# Changing a minibinder against a DUF3800 protein, one trial at a time

The starting design is a helical minibinder of 70 residues that lays its first helix against a DUF3800 domain-containing protein from Lactobacillaceae.

Target sequence: MGETMAIYIDDTGQLHPNYKKGSVFLYAGFWTPYEKMDEIKRFYGVLRRQIFHTSREVKGSQMDEKIKLQIIRRIKNKFPDNFHPIFVAVKVPILTINFSSKQSVQLHKNYLLRRFVETAIQDKRAKCGDRFDHVHVYIDDQSKTRLHNRDSLGRYLNKSAKHMYFWNKYQKTSAAKFTVSYEDSQYDNGIQLADVLANTKGHYYNGTVKSTLVQDRFKSIGIDAPLKLPKNWTH

Starting design: DNISDEALDLRILYYLSRINKSSDPEEREAIMRQLKETVRKYGEKGRRIFDRRLEEFPEVKEEVLAFIDQ

Predicted complex (target, then binder):
């Protein structure tokens, strides 16, 4: 099957020292075989038109919790083998990075995005085997890190490929090439779906009224628990 | 029909939620017209779903019923 992965990523929360106690910054999205990407994006467009009666973007923040959960469930039911939600959750109050440095925060975001991509690749290997040549990463333009040249996310991913940790120590994705595209969510249903995932999972962590409902619903449709960081985050 | 029962249920929920949250009279009226049209279009199924979902919005229930039943 597909030798190319597509990965869609959005974020929610703040990577900022003024974040309230227990607050979580989240990267959320999904991976799919590249050849299924357009089908999934079209189906989200169908759901948007049916539910919201519009061709325009509807942000997850504008949706009731039940609506977001049902969108995710319907896409997972339609594409059970090709729609793979991924989450990286970060407990901000216990991070030890220098929040006063914009560069330090941006570098940490690139590290978290690498961890997201690693998590998606490990999930693909567990479900579909270790066959891919390319990984296309699509990120909400508003989530773009302000790092350029050698520190750009694209350069970072391709440089880090041989050191990514997988099932086998040092099993690398060196045969794979990584591309990073920054997308305007208004024109990309994949980013809109990542926004729905981010908003839904963000409510679980950030103390909104229905956190246990989100957890139970995600488990019932086979969506895995997030990667939690930093490693000293205890339950 | 072009819309599943599940999608129609979510559309009606969406309209009611927006009516409940909006403070803009023009927006509220536009959404109420869309809701009324939707309930009428889908007959008994639309009305059954609407009646059930309306119970989740007691603060606007009387207003919405009055508008729909005009």
């Amino acid at each position: 099957m597909g030798e190319t992965m597509a990965i869609y990523i959005d974020d929610t929360g703040q990577l900022h020292p003024n974040y309230k106690k227990g607050s979580v910054f989240l990267y959320a999205g999904f991976w799919t075989p590249y050849e299924k990407m357009d089908e999934i994006k079209r189906f989200y467009g169908v759901l948007r038109r049916q539910i919201f009666h519009t061709s325009r973007e509807v942000k997850g923040s504008q949706m009731d919790e039940k609506i977001k959960l049902q969108i995710i469930r319907r896409i997972k039911n339609k594409f059970p083998d090709n729609f793979h939600p991924i989450f990286v959750a970060v407990k901000v109050p216990i991070l030890t990075i220098n929040f006063s440095s914009k560069q330090s925060v941006q570098l940490h975001k690139n590290y978290l995005l690498r961890r997201f991509v690693e998590t998606a690749i490990q999930d693909k290997r567990a479900k579909c085997g270790d066959r891919f040549d390319h990984v296309h990463v699509y990120i909400d333009d508003q989530s773009k890190t302000r790092l350029h040249n050698r520190d750009s996310l694209g350069r970072y991913l391709n440089k880090s490929a041989k050191h990514m940790y997988f099932w086998n120590k040092y099993q690398k994705t060196s045969a794979a090439k990584f591309t990073v595209s920054y997308e305007d969510s208004q024109y990309d249903n994949g980013i809109q779906l990542a926004d729905v995932l981010a908003n839904t999972k963000g409510h679980y962590y950030n103390g909104t009224v229905k956190s246990t409902l989100v957890q139970d619903r995600f488990k019932s449709i086979g969506i895995d628990a997030p990667l939690k960081l930093p490693k000293n985050w205890t339950h | 029909d072009n819309i599943s029962d599940e999608a129609l249920d979510l559309r009606i929920l969406y309209y009611l939620s927006r009516i409940n949250k909006s403070s803009d009279p023009e927006e509220r009226e536009a959404i109420m017209r869309q809701l009324k049209e939707t309930v009428r279009k889908y007959g008994e199924k639309g009305r059954r779903i609407f009646d059930r979902r309306l119970e989740e919005f007691p603060e606007v229930k009387e207003e919405v019923l009055a508008f729909i039943d005009q």

On that helix, Leu10, Leu13 and Tyr14 cover a largely nonpolar patch around the target's Ile51, Phe52 and Ile67. The binder's Ile3 and Ala7 rest against target Gln50, Arg11 hydrogen bonds to the target's backbone, and Ser17 hydrogen bonds to target Asp64. From the binder's third helix, Glu56 forms a salt bridge with target Lys66, which also lies near the binder's positively charged Arg53.

All structures here are predicted, and changes in binding are judged by a computed score for the interface, not by experiment.

Trial 1. Q: What does Asn2Asp do to the starting design? A: It leaves the score about level. This loop position only grazes target Gln50, whether it holds an amide or an acid, so the added charge seems to have little to act on. The change is not kept.

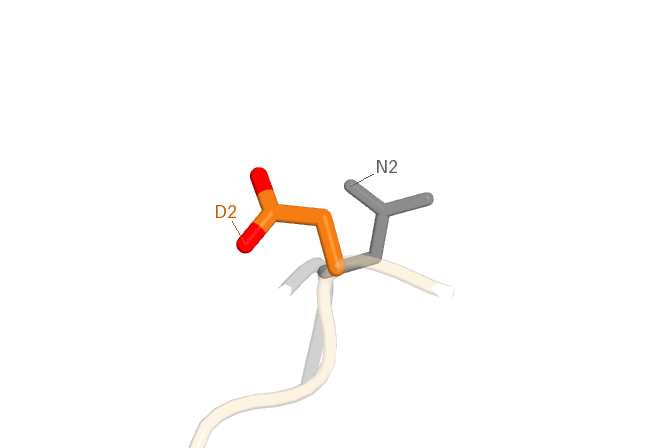
Asn2Asp, with the old side chain in gray and the new one in orange; target residues, blue in these close-ups, are too distant to be drawn here. Each close-up shows one of several predicted models, with close polar atoms joined by dashes; the text goes by what most predictions agree on, which may be fewer bonds.

Trial 2. Q: How does Asn2Glu + Phe57Trp fare? A: The pair roughly ties with the starting design. Glu2 gives up the faint contact with target Gln50, while Trp57, in another loop, just brushes target Asp64 where phenylalanine has no steady partner. Both positions appear peripheral, and neither change is kept.

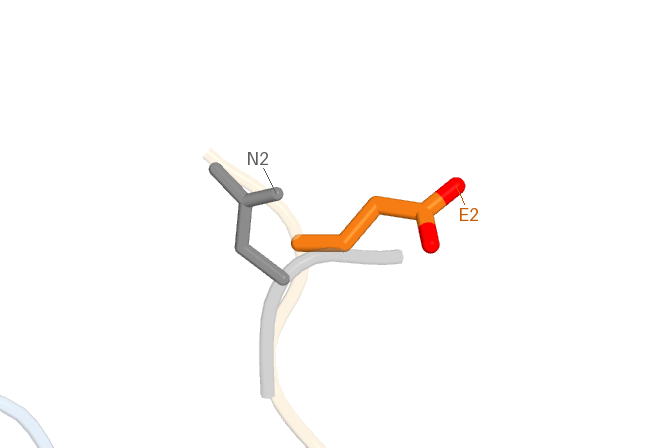
Asn2Glu, with no target residue near enough to be drawn.

Trial 3. Q: What happens with Asn2Gln + Arg11Met? A: This variant is far inferior by the score and cannot be placed reliably on the target. Arg11 hydrogen bonds to the backbone of target Arg49 and Gln50 and lies against Ile51 and His53. Methionine's side chain cannot donate those bonds, a plausible cause, although the trial does not separate the two changes.

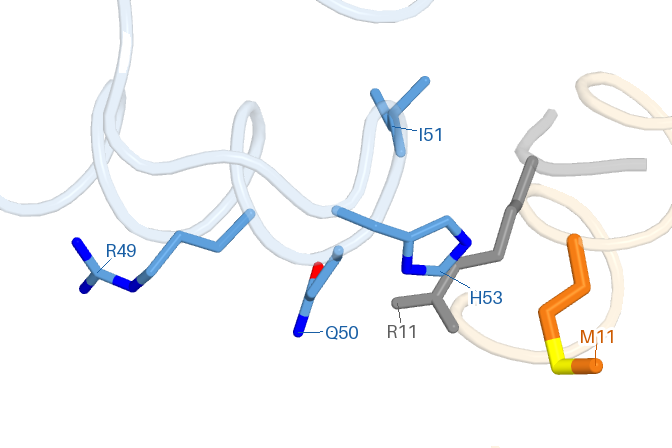
Arg11Met beside target Arg49, Gln50, Ile51 and His53.

Trial 4. Q: And Arg28Lys + Arg53Gln? A: By the score it is far inferior, with no dependable model of the complex. Arg28, on the second helix, has no steady target contact, and Arg53 sits near the like charge of target Lys66. Removing that repulsion might be expected to help, so the contacts do not explain the result.

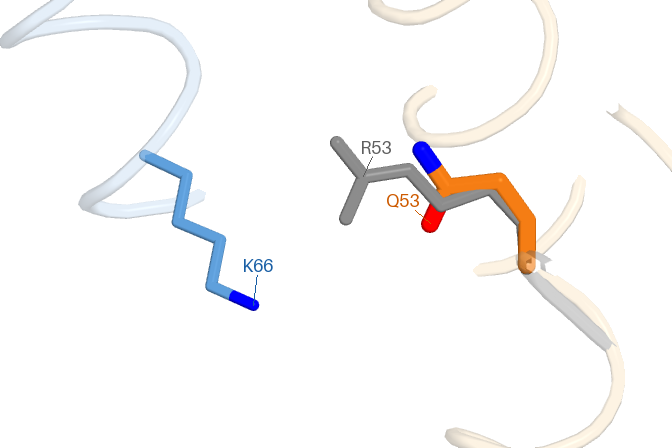
Arg53Gln near target Lys66, overlaid on the earlier design's pose.

Trial 5. Q: What comes of Ala7Glu? A: The result is far inferior by the score, and the binder's placement becomes uncertain. Alanine's methyl group sits directly against target Gln50. Glutamate is longer and charged, so it may lack both the room and the access to water that it needs.

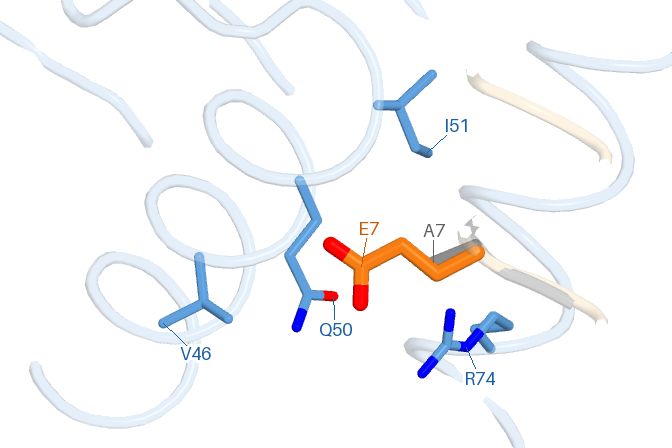
Ala7Glu on the earlier design's pose, with target Val46, Gln50, Ile51 and Arg74.

Trial 6. Q: How does Leu10Tyr compare with the best design so far? A: It scores as far inferior and yields no trustworthy bound arrangement. Leu10 nestles among target Ile51, Ile67 and Gln70. A rigid ring tipped with a hydroxyl is probably too bulky for a space that suits leucine.

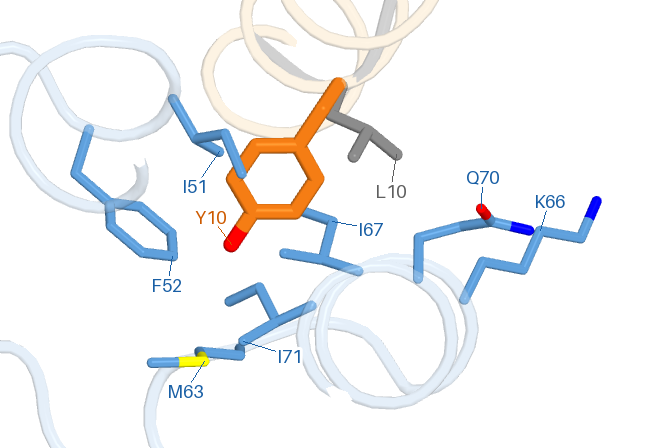
Leu10Tyr on the earlier design's pose, among target residues including Ile51, Phe52, Ile67 and Gln70.

Trial 7. Q: What does Arg53Gln do alone? A: It is far inferior by the score, again without a reliable placement. This change is therefore enough to produce a drop like that in trial 4. Arg53's proximity to target Lys66 offers no explanation, a reminder that neutralizing an apparent repulsion need not pay off. The starting design remains the best design so far.

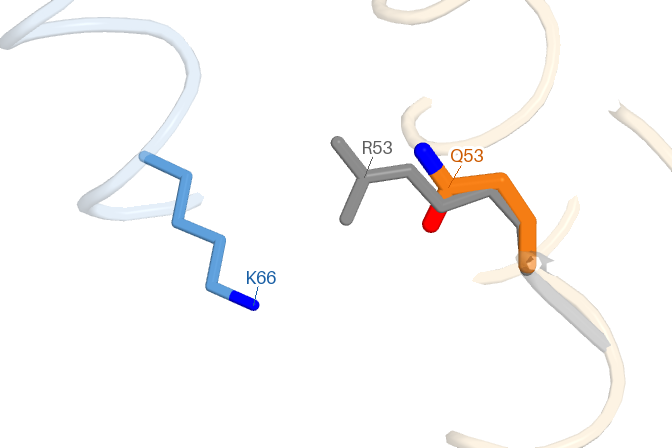
Arg53Gln and target Lys66, shown on the earlier design's pose.

Trial 8. Q: What is the effect of Leu13Tyr + Ala30Glu? A: The pair is superior by the score and becomes the best design so far. Tyr13 keeps leucine's contacts with target Lys66 and Ile67 and also reaches Asp64. Glu30, on the second helix, has no steady target contact, while elsewhere the binder's Glu6 settles against target Arg74. The broader side chain at position 13 may help, but the gain belongs to the pair.

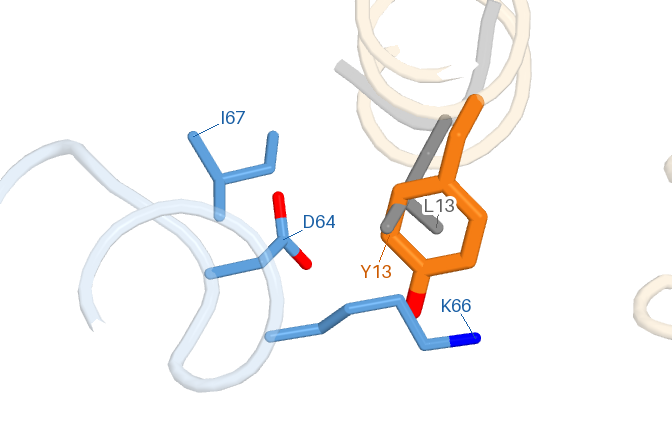
Leu13Tyr with target Asp64, Lys66 and Ile67.

Trial 9. Q: What happens with Glu6Trp? A: By the score it is far superior, and it is carried forward in the new best design so far. Glu6 leans on target Arg74 and forms a salt bridge with it. Tryptophan loses the charge pairing but still lies against Arg74, extends to target Leu47, Ile51 and Gln70, and hydrogen bonds to Gln70. Its large ring system can cover nonpolar surface while offering an NH donor, which is likely worth more here than the salt bridge.

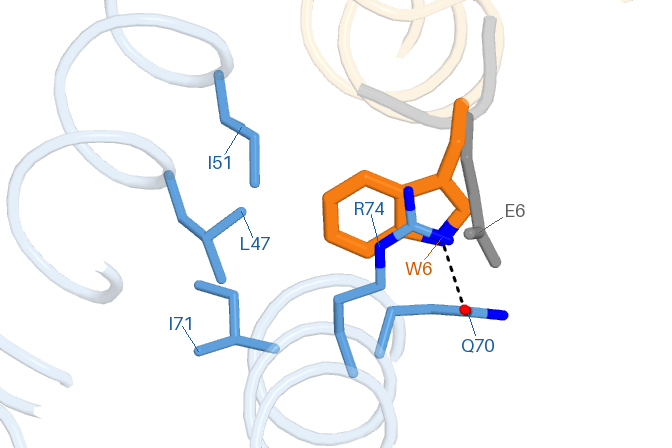
Glu6Trp among target Leu47, Ile51, Gln70, Ile71 and Arg74.

Trial 10. Q: How does Arg11His + Glu56His fare? A: It is far inferior by the score, and no convincing complex emerges. Histidine is shorter than arginine and may not reach the backbone of target Arg49 and Gln50. It also lacks the negative charge that Glu56 offers target Lys66. Either loss, or both, could be responsible.

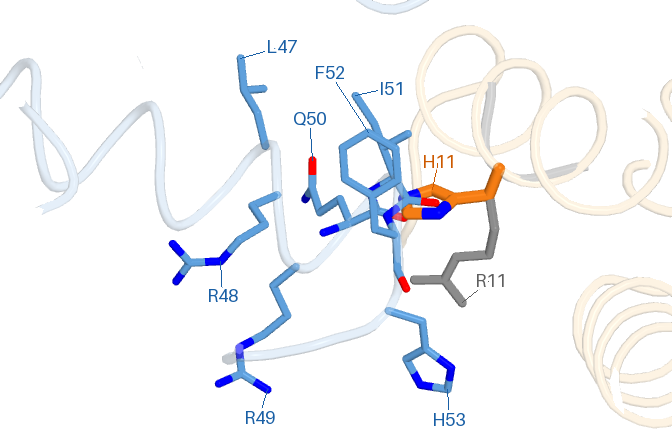
Arg11His on the earlier design's pose, beside the target stretch from Leu47 to His53.

Trial 11. Q: What about Ala7Leu? A: The score marks it as far inferior. Leucine touches target Ile51 as well as Gln50, and the binder's Arg11 gains a hydrogen bond to Gln50. However, the binder's Trp6 loses contact with Ile51, and its Asn2 backbone and Ile3 let go of Gln50. Together with Ala7Glu, this suggests that a larger side chain here crowds the interface.

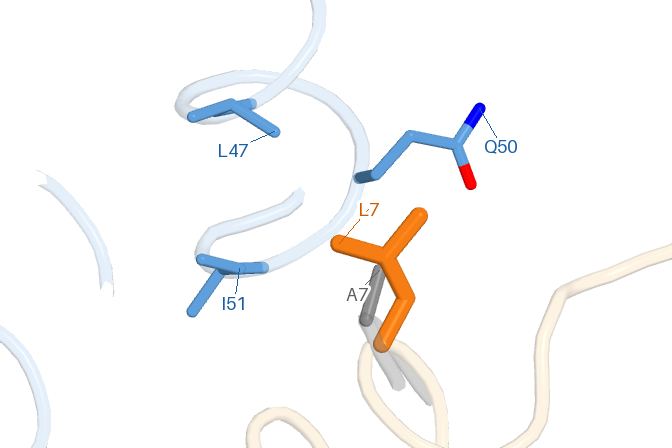
Ala7Leu with target Leu47, Gln50 and Ile51.

Trial 12. Q: What does Trp6Tyr do? A: Tyrosine is inferior by the score, so Trp6 stays. The smaller ring retains only the contact with target Arg74, losing Leu47, Ile51 and Gln70, including the hydrogen bond. Being aromatic is apparently not enough, and tryptophan's reach and donor position seem to matter.

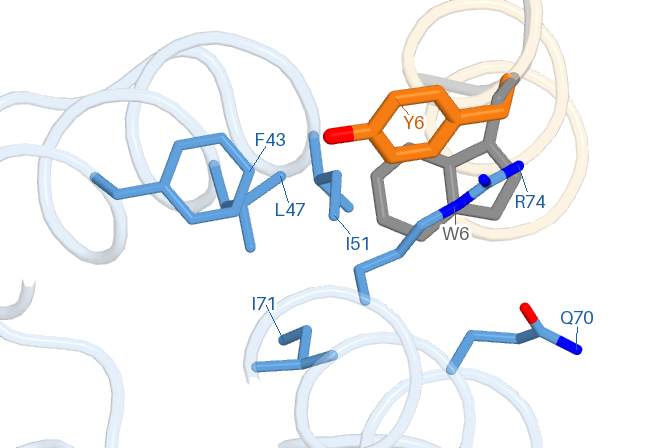
Trp6Tyr with target residues including Leu47, Ile51, Gln70 and Arg74.

Trial 13. Q: Where does Leu10Phe + Tyr14Phe land? A: It is far inferior by the score to the best design so far. Phe10 adds target Lys66 and Ile67 to the Ile51 and Gln70 that leucine now touches, and Phe14 keeps tyrosine's partners, target Phe52 and Ile67. Yet the binder's Trp6 loses its hydrogen bond to Gln70, and its Asn2 and Ile3 lose their hold on target Gln50. Extra bulk at position 10 may shift the helix, consistent with trial 6, though the missing hydroxyl at position 14 could also matter.

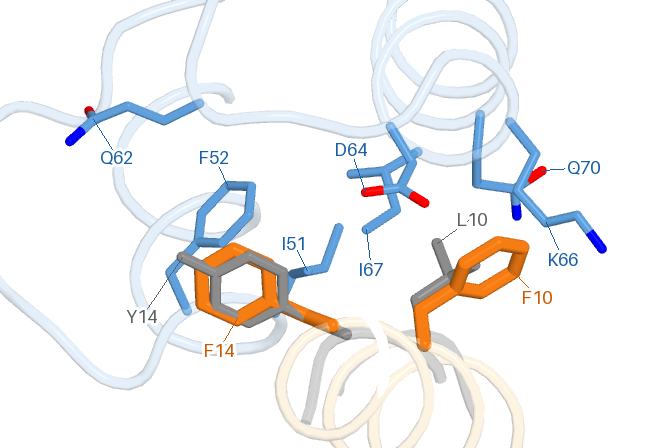
Leu10Phe + Tyr14Phe with target residues including Ile51, Phe52, Lys66, Ile67 and Gln70.

Trial 14. Q: What follows from Tyr13Leu, a return to the starting residue? A: The score is essentially unchanged, and Tyr13 stays. Leucine now touches the same target residues, Asp64, Lys66 and Ile67. The binder's Ile3 slips off target Gln50, and the hydrogen bonds from Arg11 to target Arg49 and from Ser17 to target Asp64 disappear, at no evident cost. With Trp6 present, tyrosine seems dispensable, which leaves its share of the gain in trial 8 unsettled.

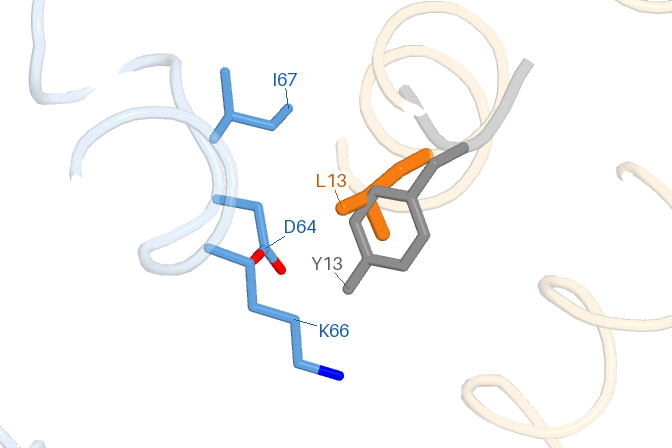
Tyr13Leu beside target Asp64, Lys66 and Ile67.

Trial 15. Q: How does Tyr13Phe + Arg53Met compare? A: It scores on a par with the best design so far and is not adopted. Phe13 keeps the contacts with target Asp64, Lys66 and Ile67, so the hydroxyl appears unnecessary. Met53 removes the like charge and only skims Lys66. Arginine is thus not required in this setting, and the contrast with Arg53Gln could reflect either the replacement or the other changes now present.

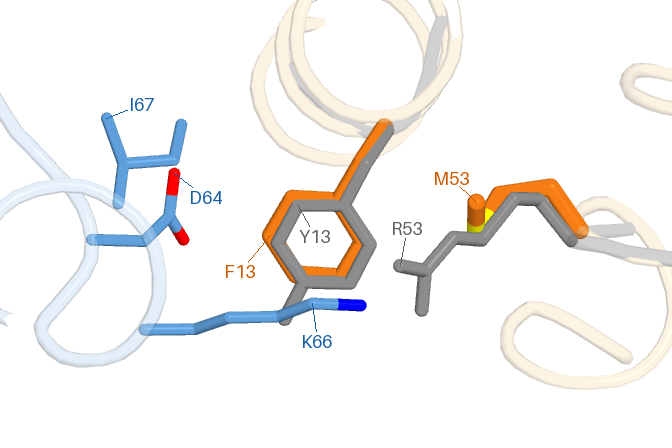
Tyr13Phe + Arg53Met with target Asp64, Lys66 and Ile67.

Trial 16. Q: What comes of Leu10Tyr + Arg11Thr? A: The variant is far inferior by the score, with no reliable position on the target. Tyrosine probably crowds leucine's place against target Ile51 and Gln70, and threonine is likely too short to make arginine's bonds to the target backbone. Their effects cannot be separated here, though Leu10Tyr alone is damaging in trial 6.

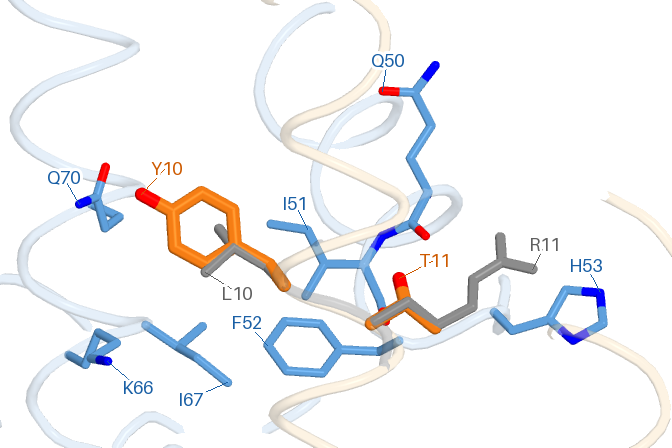
Leu10Tyr + Arg11Thr on the earlier design's pose, with target residues including Gln50, Ile51, His53, Ile67 and Gln70.

The overall best is the design from trial 9, carrying Glu6Trp + Leu13Tyr + Ala30Glu. It is far superior to the start by the score, and its interface is predicted with confidence.

Final design: DNISDWALDLRIYYYLSRINKSSDPEEREEIMRQLKETVRKYGEKGRRIFDRRLEEFPEVKEEVLAFIDQ

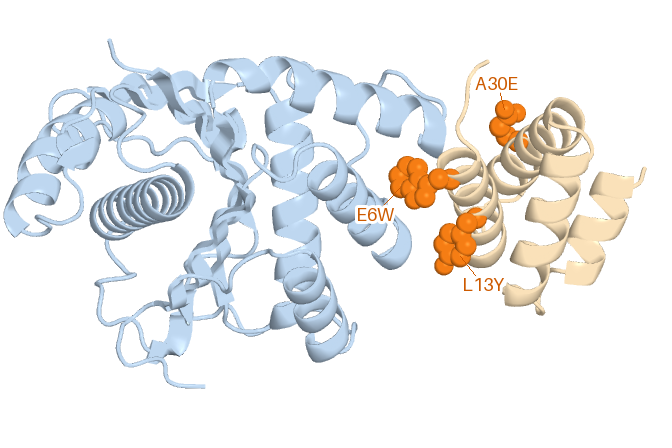
The whole final complex, with the target in pale blue, the binder in pale orange and the side chains that differ from the start as orange spheres.

For this target, the predictions favor a helix that covers the nonpolar surface around target Leu47, Ile51, Phe52 and Ile67. The clearest preference is for tryptophan at binder position 6, spanning target Leu47, Ile51 and Arg74 and hydrogen bonding to Gln70. Beside it, they favor a small alanine at position 7 and leucine at 10. Position 13 is more permissive, accepting tyrosine, leucine or phenylalanine when Trp6 is present, while Tyr14 supplies a ring against target Phe52 and Ile67.

Polar contacts border this core in the model. The binder's Arg11 bonds to the backbone of target Arg49 and Gln50, its Ser17 and Lys21 engage target Asp64, and its Glu56 pairs with target Lys66. Arg11 looks worth keeping, although every replacement comes with a second change.

The predictions disfavor larger side chains at position 7, aromatic bulk at 10, tyrosine in place of Trp6 and, at least in the starting design, glutamine at 53. An added contact is best judged along with its neighbors, because a side chain that touches more of the target can cost the rest of the helix its fit.